Side-chain swaps in a nanobody against a bacterial acyltransferase

The target acyltransferase sequence: MKLMIDKKGAEIIIGDNTRIHGTCIHAQESIHIGNNCLIAANCQIVDSSGHELSFNNVKNRIKTIGKTRPIVIHDNVWIGANTFVLPGVTIGEGSVIGAGSIVVSDIPPYSIARGNPAVVIKTYPAND

The starting nanobody: EVQLVESGGGVVQPGGSLRLSCAASGSSIEHFMLYWYRQAAGIERELIATITPLSVANYVDSVKGRFTISRDNSENTMYLQMNSLRAEDTGLYYCAAEDMESIEEEEYWGQGTLVTVSS

Co-folded model of the target and the binder:
């Protein structure tokens, strides 16, 4: 597991009993992972596209912050190996992301998603 | 090749209990999404219970509180404990699975086991 915080004030929060296996988590603002999750090997969880290059506008570079959008992974989420989670994604509680997925948009709770881009294949109701 | 075999179906009176089993072979179920479906005569097959690789269980309202899905990865088997059975629970019960480590979208299905609830 590799945790990287690139900017002052950025945070990575990982809840109780969450297991992360050989995965890169790279925060420039906020990545929050809940309780009882499993994130399999070789995933990439990144909340930014990096810095913008401003070669013809150097003054703007010192004020630019690479576009960041926080990531939230709720409780009881299983993320399969070789999965990429893009900036701004929220993955709802109890959801399962198939191996090799590219998650570009929010995943509802209690859902199964897979593919590139990841699409919801099945949703099952929450217990209540 | 993954194969699923259901067992435990039978005839039972209302209020009774049955325990269904779904034994898998050909692969470990450790990373599988696992499902129970049922099909009554003249009705489309319906999903009734799910359990994730993290053992998070979910149920449709009609069985919630009466049915319990579970998995035993060491026995490579999934179960459905059915309590307080009702006539409307009569039907063919199927187990199904998806391997969440596979990049291919493939569902595996059992042959079904019949549950009859009659007075």
């Amino acid at each position: 597991m590799k945790l990287m915080i690139d900017k002052k004030g950025a945070e990575i929060i990982i809840g109780d009993n969450t297991r992360i296996h050989g995965t890169c988590i790279h925060a420039q603002e906020s990545i929050h992972i809940g309780n009882n999750c499993l994130i399999a090997a070789n995933c990439q969880i990144v909340d930014s596209s990096g810095h913008e290059l401003s070669f013809n506008n150097v003054k703007n570079r010192i004020k630019t912050i690479g576009k960041t959008r926080p990531i939230v992974i709720h409780d009881n989420v299983w993320i399969g190996a070789n999965t990429f989670v893009l900036p701004g994604v929220t993955i709802g509680e109890g959801s399962v992301i198939g191996a090799g997925s590219i998650v570009v948009s929010d995943i509802p709770p209690y859902s199964i998603a897979r593919g590139n881009p990841a699409v919801v294949i099945k949703t099952y109701p929450a217990n209540d | 090749e993954v194969q699923l075999v259901e067992s435990g179906g039978g005839v039972v009176q209302p209020g009774g209990s049955l325990r269904l089993s779904c034994a898998a072979s050909g692969s470990s179920i450790e990373h599988f999404m696992l499902y129970w479906y049922r099909q009554a005569a003249g009705i489309e097959r319906e999903l009734i219970a799910t359990i994730t690789p993290l053992s998070v269980a979910n149920y449709v309202d009609s069985v919630k509180g009466r049915f319990t899905i579970s998995r035993d990865n060491s026995e490579n088997t999934m179960y459905l404990q059915m309590n307080s059975l009702r006539a409307e629970d009569t039907g063919l019960y199927y187990c199904a699975a998806e391997d969440m480590e596979s990049i291919e979208e493939e569902e595996y299905w059992g042959q079904g086991t019949l549950v009859t609830v009659s007075s």

The site spans strands and loops of the target, with a largely hydrophobic stretch at Leu38, Trp78, Val96 and Ile112, the basic side chains Arg114 and Lys122, and a loop running from Tyr124 to Asn127. Numbering is sequential along each chain and follows no antibody scheme. All structures and binding outcomes here are predictions, with no measurements behind them. Each step starts from the best design so far, the baseline.

Asn58 to Phe, in the binder's CDR2, is predicted to disfavor binding. The asparagine lies against target Tyr110, Tyr124 and Pro125 and hydrogen-bonds to the Pro125 backbone. The phenylalanine keeps only Tyr124, and binder Leu54 also loses touch with target Leu38. The ring seems to fit poorly beside this loop, and the swap is dropped.

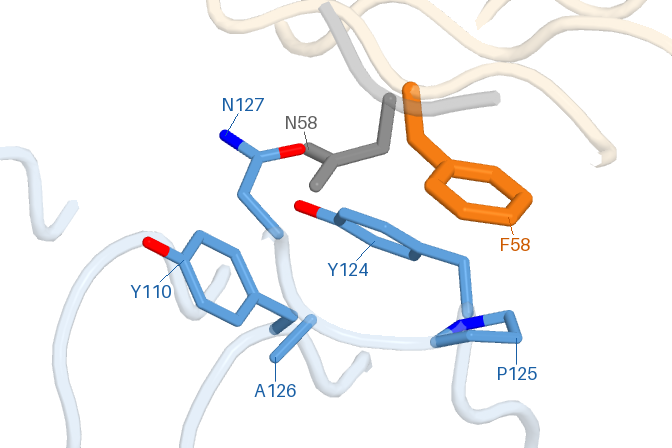
Asn58 to Phe beside target Tyr110, Tyr124 and Pro125, with the old side chain gray, the new one orange and the target blue. In every panel, a dashed line is a polar contact in that particular model; the text counts only contacts that most of the models share.

The binder carrying Asn58 to Ser outperforms the baseline in predicted binding. Serine gives up target Tyr110 but keeps Tyr124, Pro125 and the backbone hydrogen bond. It gains no contact, so the benefit may come from a smaller polar group settling more easily against the loop. Ser58 enters the baseline.

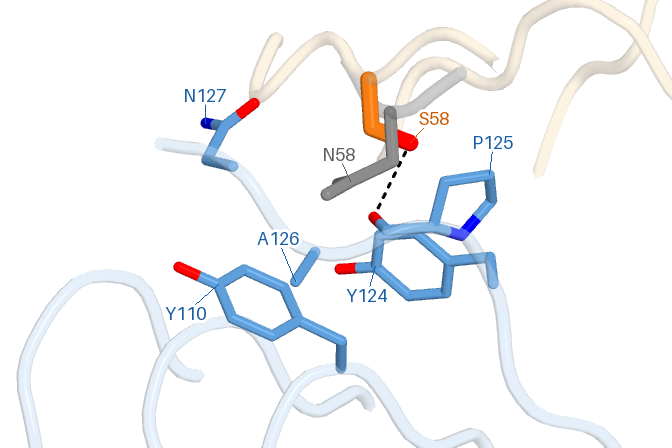
Asn58 to Ser beside target Tyr110, Tyr124 and Pro125.

Thr52 to Val in CDR2 sends predicted binding far down. The threonine rests on target Val96 and Tyr124, whereas the variant cannot be placed reliably, leaving no new contacts to read. Valine is nearly the same shape, which suggests that the hydroxyl matters, although it makes no evident hydrogen bond to the target. Thr52 stays.

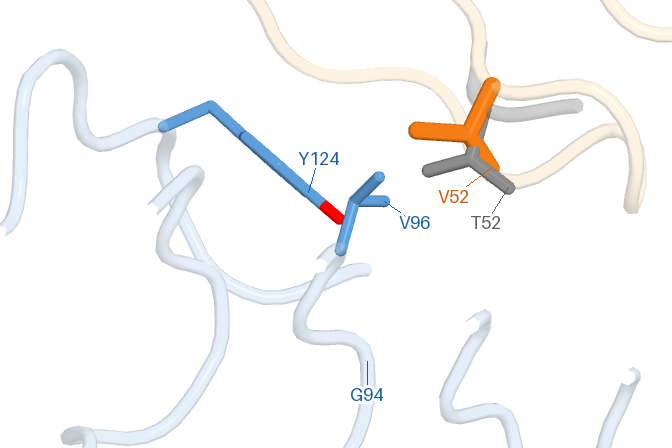
Thr52 to Val near target Gly94, Val96 and Tyr124.

Met100 to Ile, in CDR3, strongly disfavors modelled binding. The methionine lies among target Trp78, Val96, Ile112 and Arg114, while its backbone hydrogen-bonds to that of target Ala99. With isoleucine, no convincing complex emerges. Hydrophobicity alone appears insufficient: a flexible, unbranched chain can probably thread between these residues where one branched near the backbone cannot. Met100 is kept.

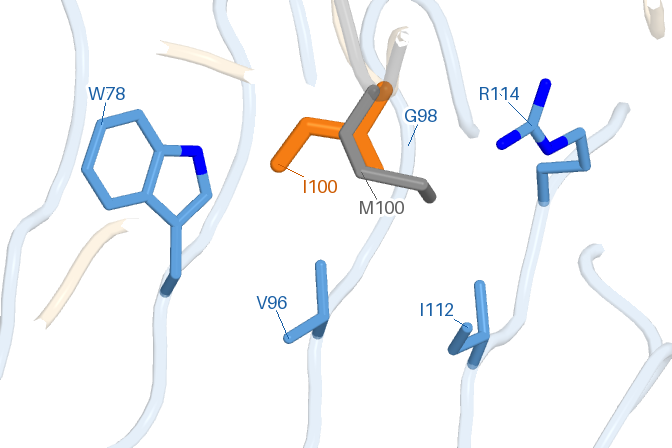
Met100 to Ile among target Trp78, Val96, Ile112 and Arg114.

With Thr50 to Arg and Val56 to Tyr, both in CDR2, the binder falls far short of the baseline in predicted binding. Thr50 touches target Tyr124 and Val56 touches target Asn76, but the variant has no dependable bound position. Both replacements are much larger, so crowding is plausible, though either could be responsible. Neither is retained.

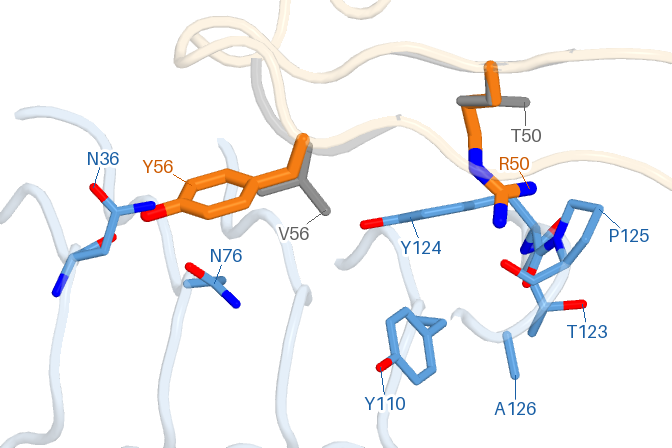
Thr50 to Arg and Val56 to Tyr, laid onto the earlier design's pose, near target Asn76 and Tyr124.

Leu54 to Pro in CDR2 takes computed binding sharply down. The leucine reaches across target Cys37, Leu38, Asn76, Val77 and Trp78. Proline has less reach and restricts the backbone, either of which could explain why the variant finds no settled position on the target. The baseline keeps its leucine.

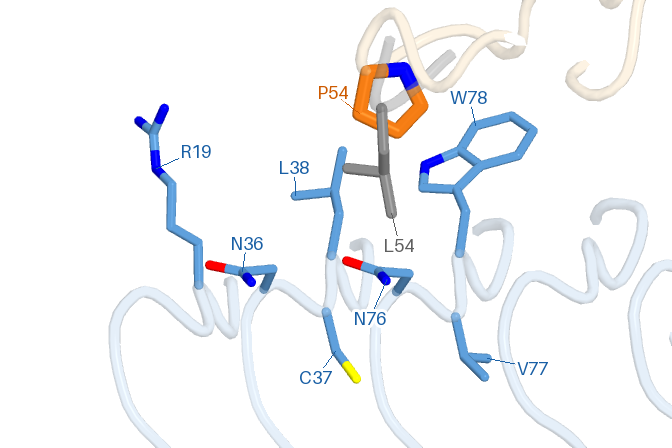
Leu54 to Pro by target Cys37, Leu38, Asn76, Val77 and Trp78.

Pairing Met100 to Ile with Glu105 to Pro in CDR3 is predicted to disfavor binding heavily. In the baseline, Glu105 leans on target Arg114 and Met100 occupies the hydrophobic patch; the variant's placement is too uncertain to interpret. Ile100 does comparable harm alone, so we learn only that the proline does not rescue it. Both are discarded.

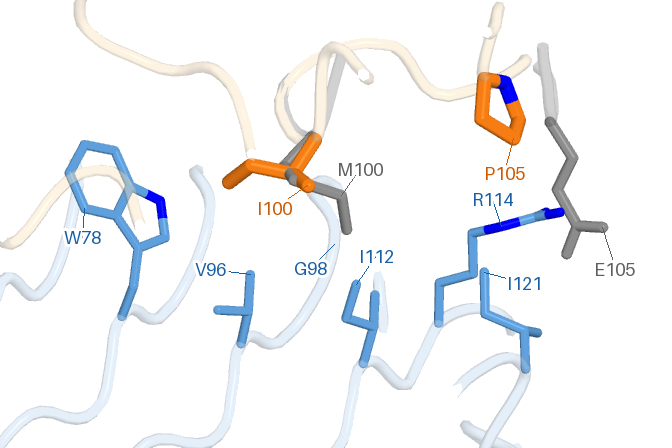
Met100 to Ile and Glu105 to Pro near target Trp78, Val96, Arg114 and Ile121.

The binder carrying Leu54 to Trp and Ala57 to Asn in CDR2 greatly underperforms the baseline in modelled binding. It yields no trustworthy complex. Tryptophan may be too bulky for the leucine's place by target Leu38 and Trp78, or asparagine may disturb the backbone through which Ala57 hydrogen-bonds to target Asn127. The effects cannot be separated, and the baseline stands.

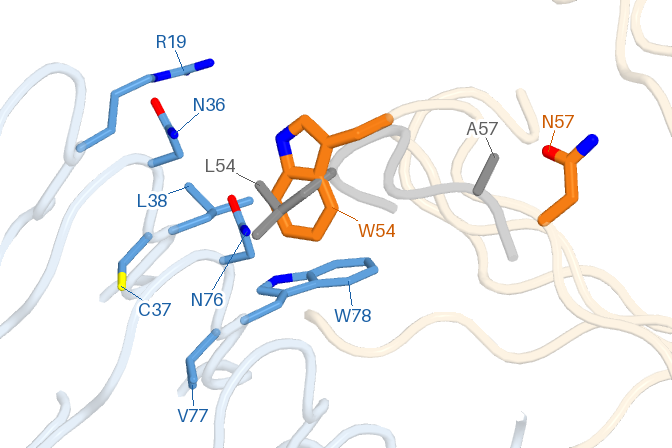
Leu54 to Trp and Ala57 to Asn, with target Leu38, Asn76 and Trp78.

Tyr35 to Arg in CDR1, together with Ile103 to Met in CDR3, puts predicted binding far below the baseline. Tyr35 lies against target Lys122, while Ile103 only grazes target Ala99 and Arg114. Arginine would bring a positive charge toward the lysine, but with two swaps and no reliable structure, repulsion is only a guess. The pair is dropped.

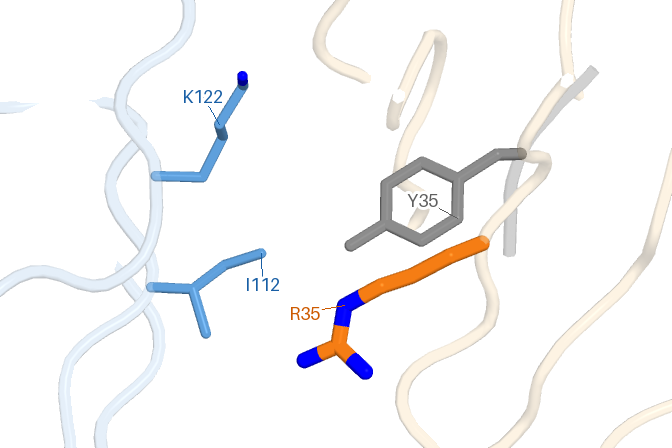
Tyr35 to Arg beside target Ile112 and Lys122.

Tyr59 to Phe in CDR2 with Glu98 to Leu in CDR3 strongly disfavors computed binding. Tyr59 merely brushes target Pro125, whereas Glu98 forms a salt bridge with target Lys122. Leucine cannot supply that charge, which is a plausible cause, though the swaps are not isolated and the variant's bound position is unresolved. Neither goes forward.

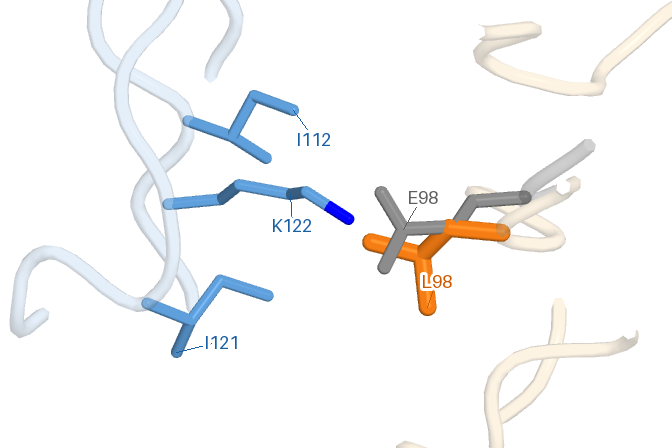
Glu98 to Leu near target Ile112, Ile121 and Lys122.

With Glu105 to Trp in CDR3, the binder underperforms the baseline in predicted binding. The indole keeps the contact with target Arg114 and adds Ile121. Elsewhere, however, the backbones of binder Asp99 and Glu104 lose their hydrogen bonds to Arg114, and binder Ala57 loses its bond to target Asn127. The extra packing apparently does not repay those losses and the removal of an acid beside the arginine. Glu105 stays.

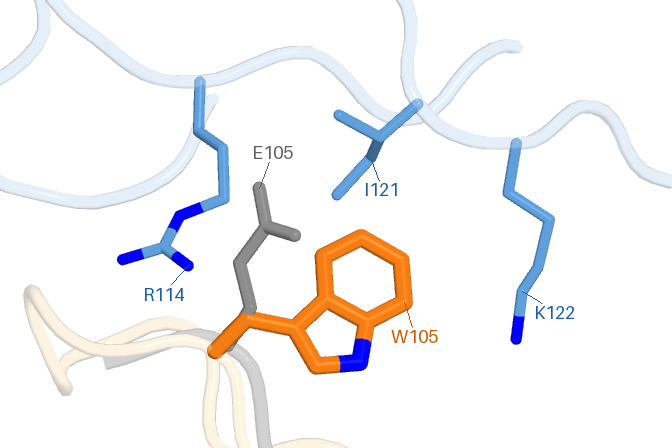
Glu105 to Trp by target Arg114, Ile121 and Lys122.

Ser58 to Gly with Tyr59 to Leu, in CDR2, brings predicted binding up. Glycine gives up the serine's packing and hydrogen bond and only skims target Pro125 and Asn127. Leu59 makes a backbone hydrogen bond to Asn127, where the tyrosine hardly reached Pro125, and binder Met33 loses contact with target Tyr124. Glycine's flexibility might let the neighboring backbone meet the target loop more comfortably, but the credit belongs to the pair. Both enter the baseline.

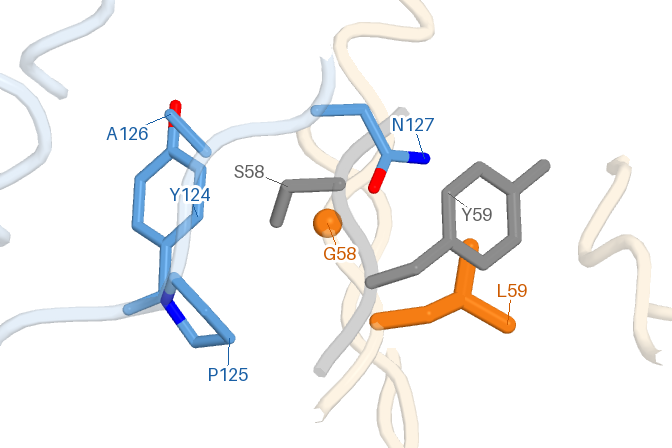
Ser58 to Gly and Tyr59 to Leu along target Tyr124, Pro125, Ala126 and Asn127.

His31 to Leu in CDR1 with Thr52 to Phe in CDR2 is expected to disfavor binding severely. His31 rests against target Trp78, and Thr52 against target Val96 and Tyr124; the variant gives no credible arrangement. Phenylalanine, like the earlier valine, removes the hydroxyl, and it adds bulk too, though losing the histidine may also contribute. Both are set aside.

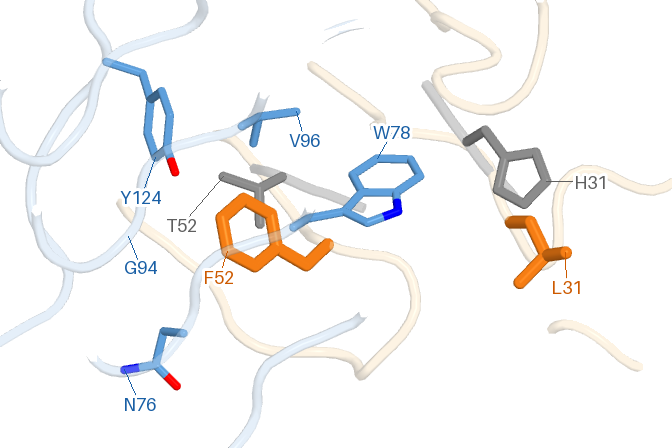
His31 to Leu and Thr52 to Phe near target Trp78, Val96 and Tyr124.

The binder carrying Asp99 to Glu and Ile103 to Trp in CDR3 trails the baseline in modelled binding. Its residue 99 keeps the backbone hydrogen bond to target Arg114, and residue 103 still makes only glancing contact with target Ala99 and Arg114. The contacts do not explain the decline, and the baseline is unchanged.

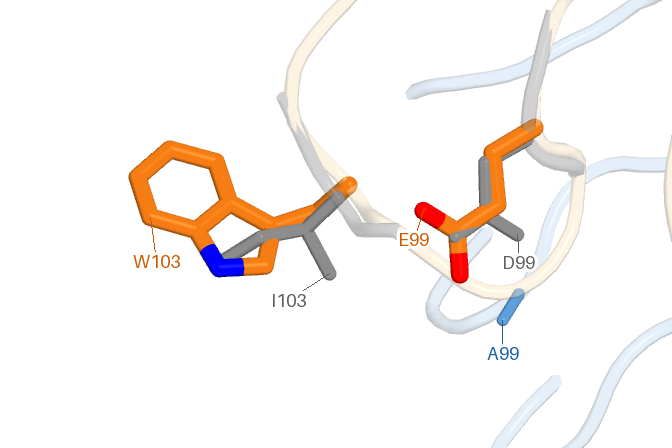
Asp99 to Glu and Ile103 to Trp on the binder, with target Ala99.

Ala57 to Val in CDR2 leaves predicted binding about flat. In this baseline the alanine scarcely meets target Asn127, and valine does the same, so the added methyl groups seem to find little to do. Ala57 remains.

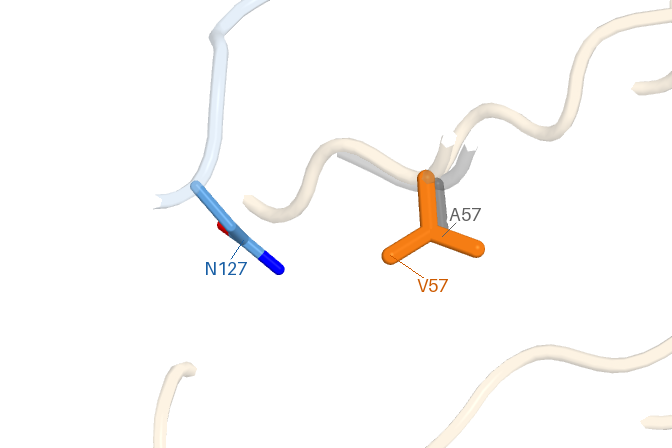
Ala57 to Val beside target Asn127.

The best design differs from the start by Asn58 to Gly and Tyr59 to Leu. It is predicted to bind far better than the starting nanobody, with moderate confidence in the modelled interface.

Its sequence: EVQLVESGGGVVQPGGSLRLSCAASGSSIEHFMLYWYRQAAGIERELIATITPLSVAGLVDSVKGRFTISRDNSENTMYLQMNSLRAEDTGLYYCAAEDMESIEEEEYWGQGTLVTVSS

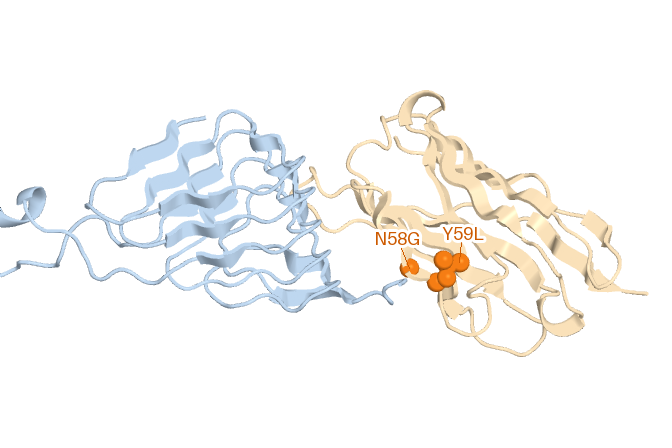
The final complex, with the target pale blue, the binder pale orange and the changed residues Gly58 and Leu59 as orange spheres.

For this target, the predictions favor a binder that covers the hydrophobic stretch with closely fitting side chains: flexible Met100 among target Trp78, Val96 and Ile112, Leu54 by target Leu38 and Trp78, and small, hydroxyl-bearing Thr52 on target Val96 and Tyr124. Binder His31, Met33, Tyr35, Thr50, Pro53 and Val56 complete the packing. An acidic CDR3 suits the target's basic residues, with Glu98 and Glu107 pairing with Lys122, while Glu105 and the backbones of Asp99, Ser102 and Glu104 engage Arg114.

Beside the target's Tyr124 to Asn127 loop, the predictions prefer a small residue at binder position 58, best of those tried being glycine paired with Leu59, and position 57 accepts alanine or valine. They argue against phenylalanine at 58, tryptophan at 105, proline at 54, and even the conservative-looking valine at 52 and isoleucine at 100. Extra bulk at 50, 54 or 56, a positive charge at 35 and loss of the acid at 98 also look unfavorable, although that evidence comes only from paired swaps.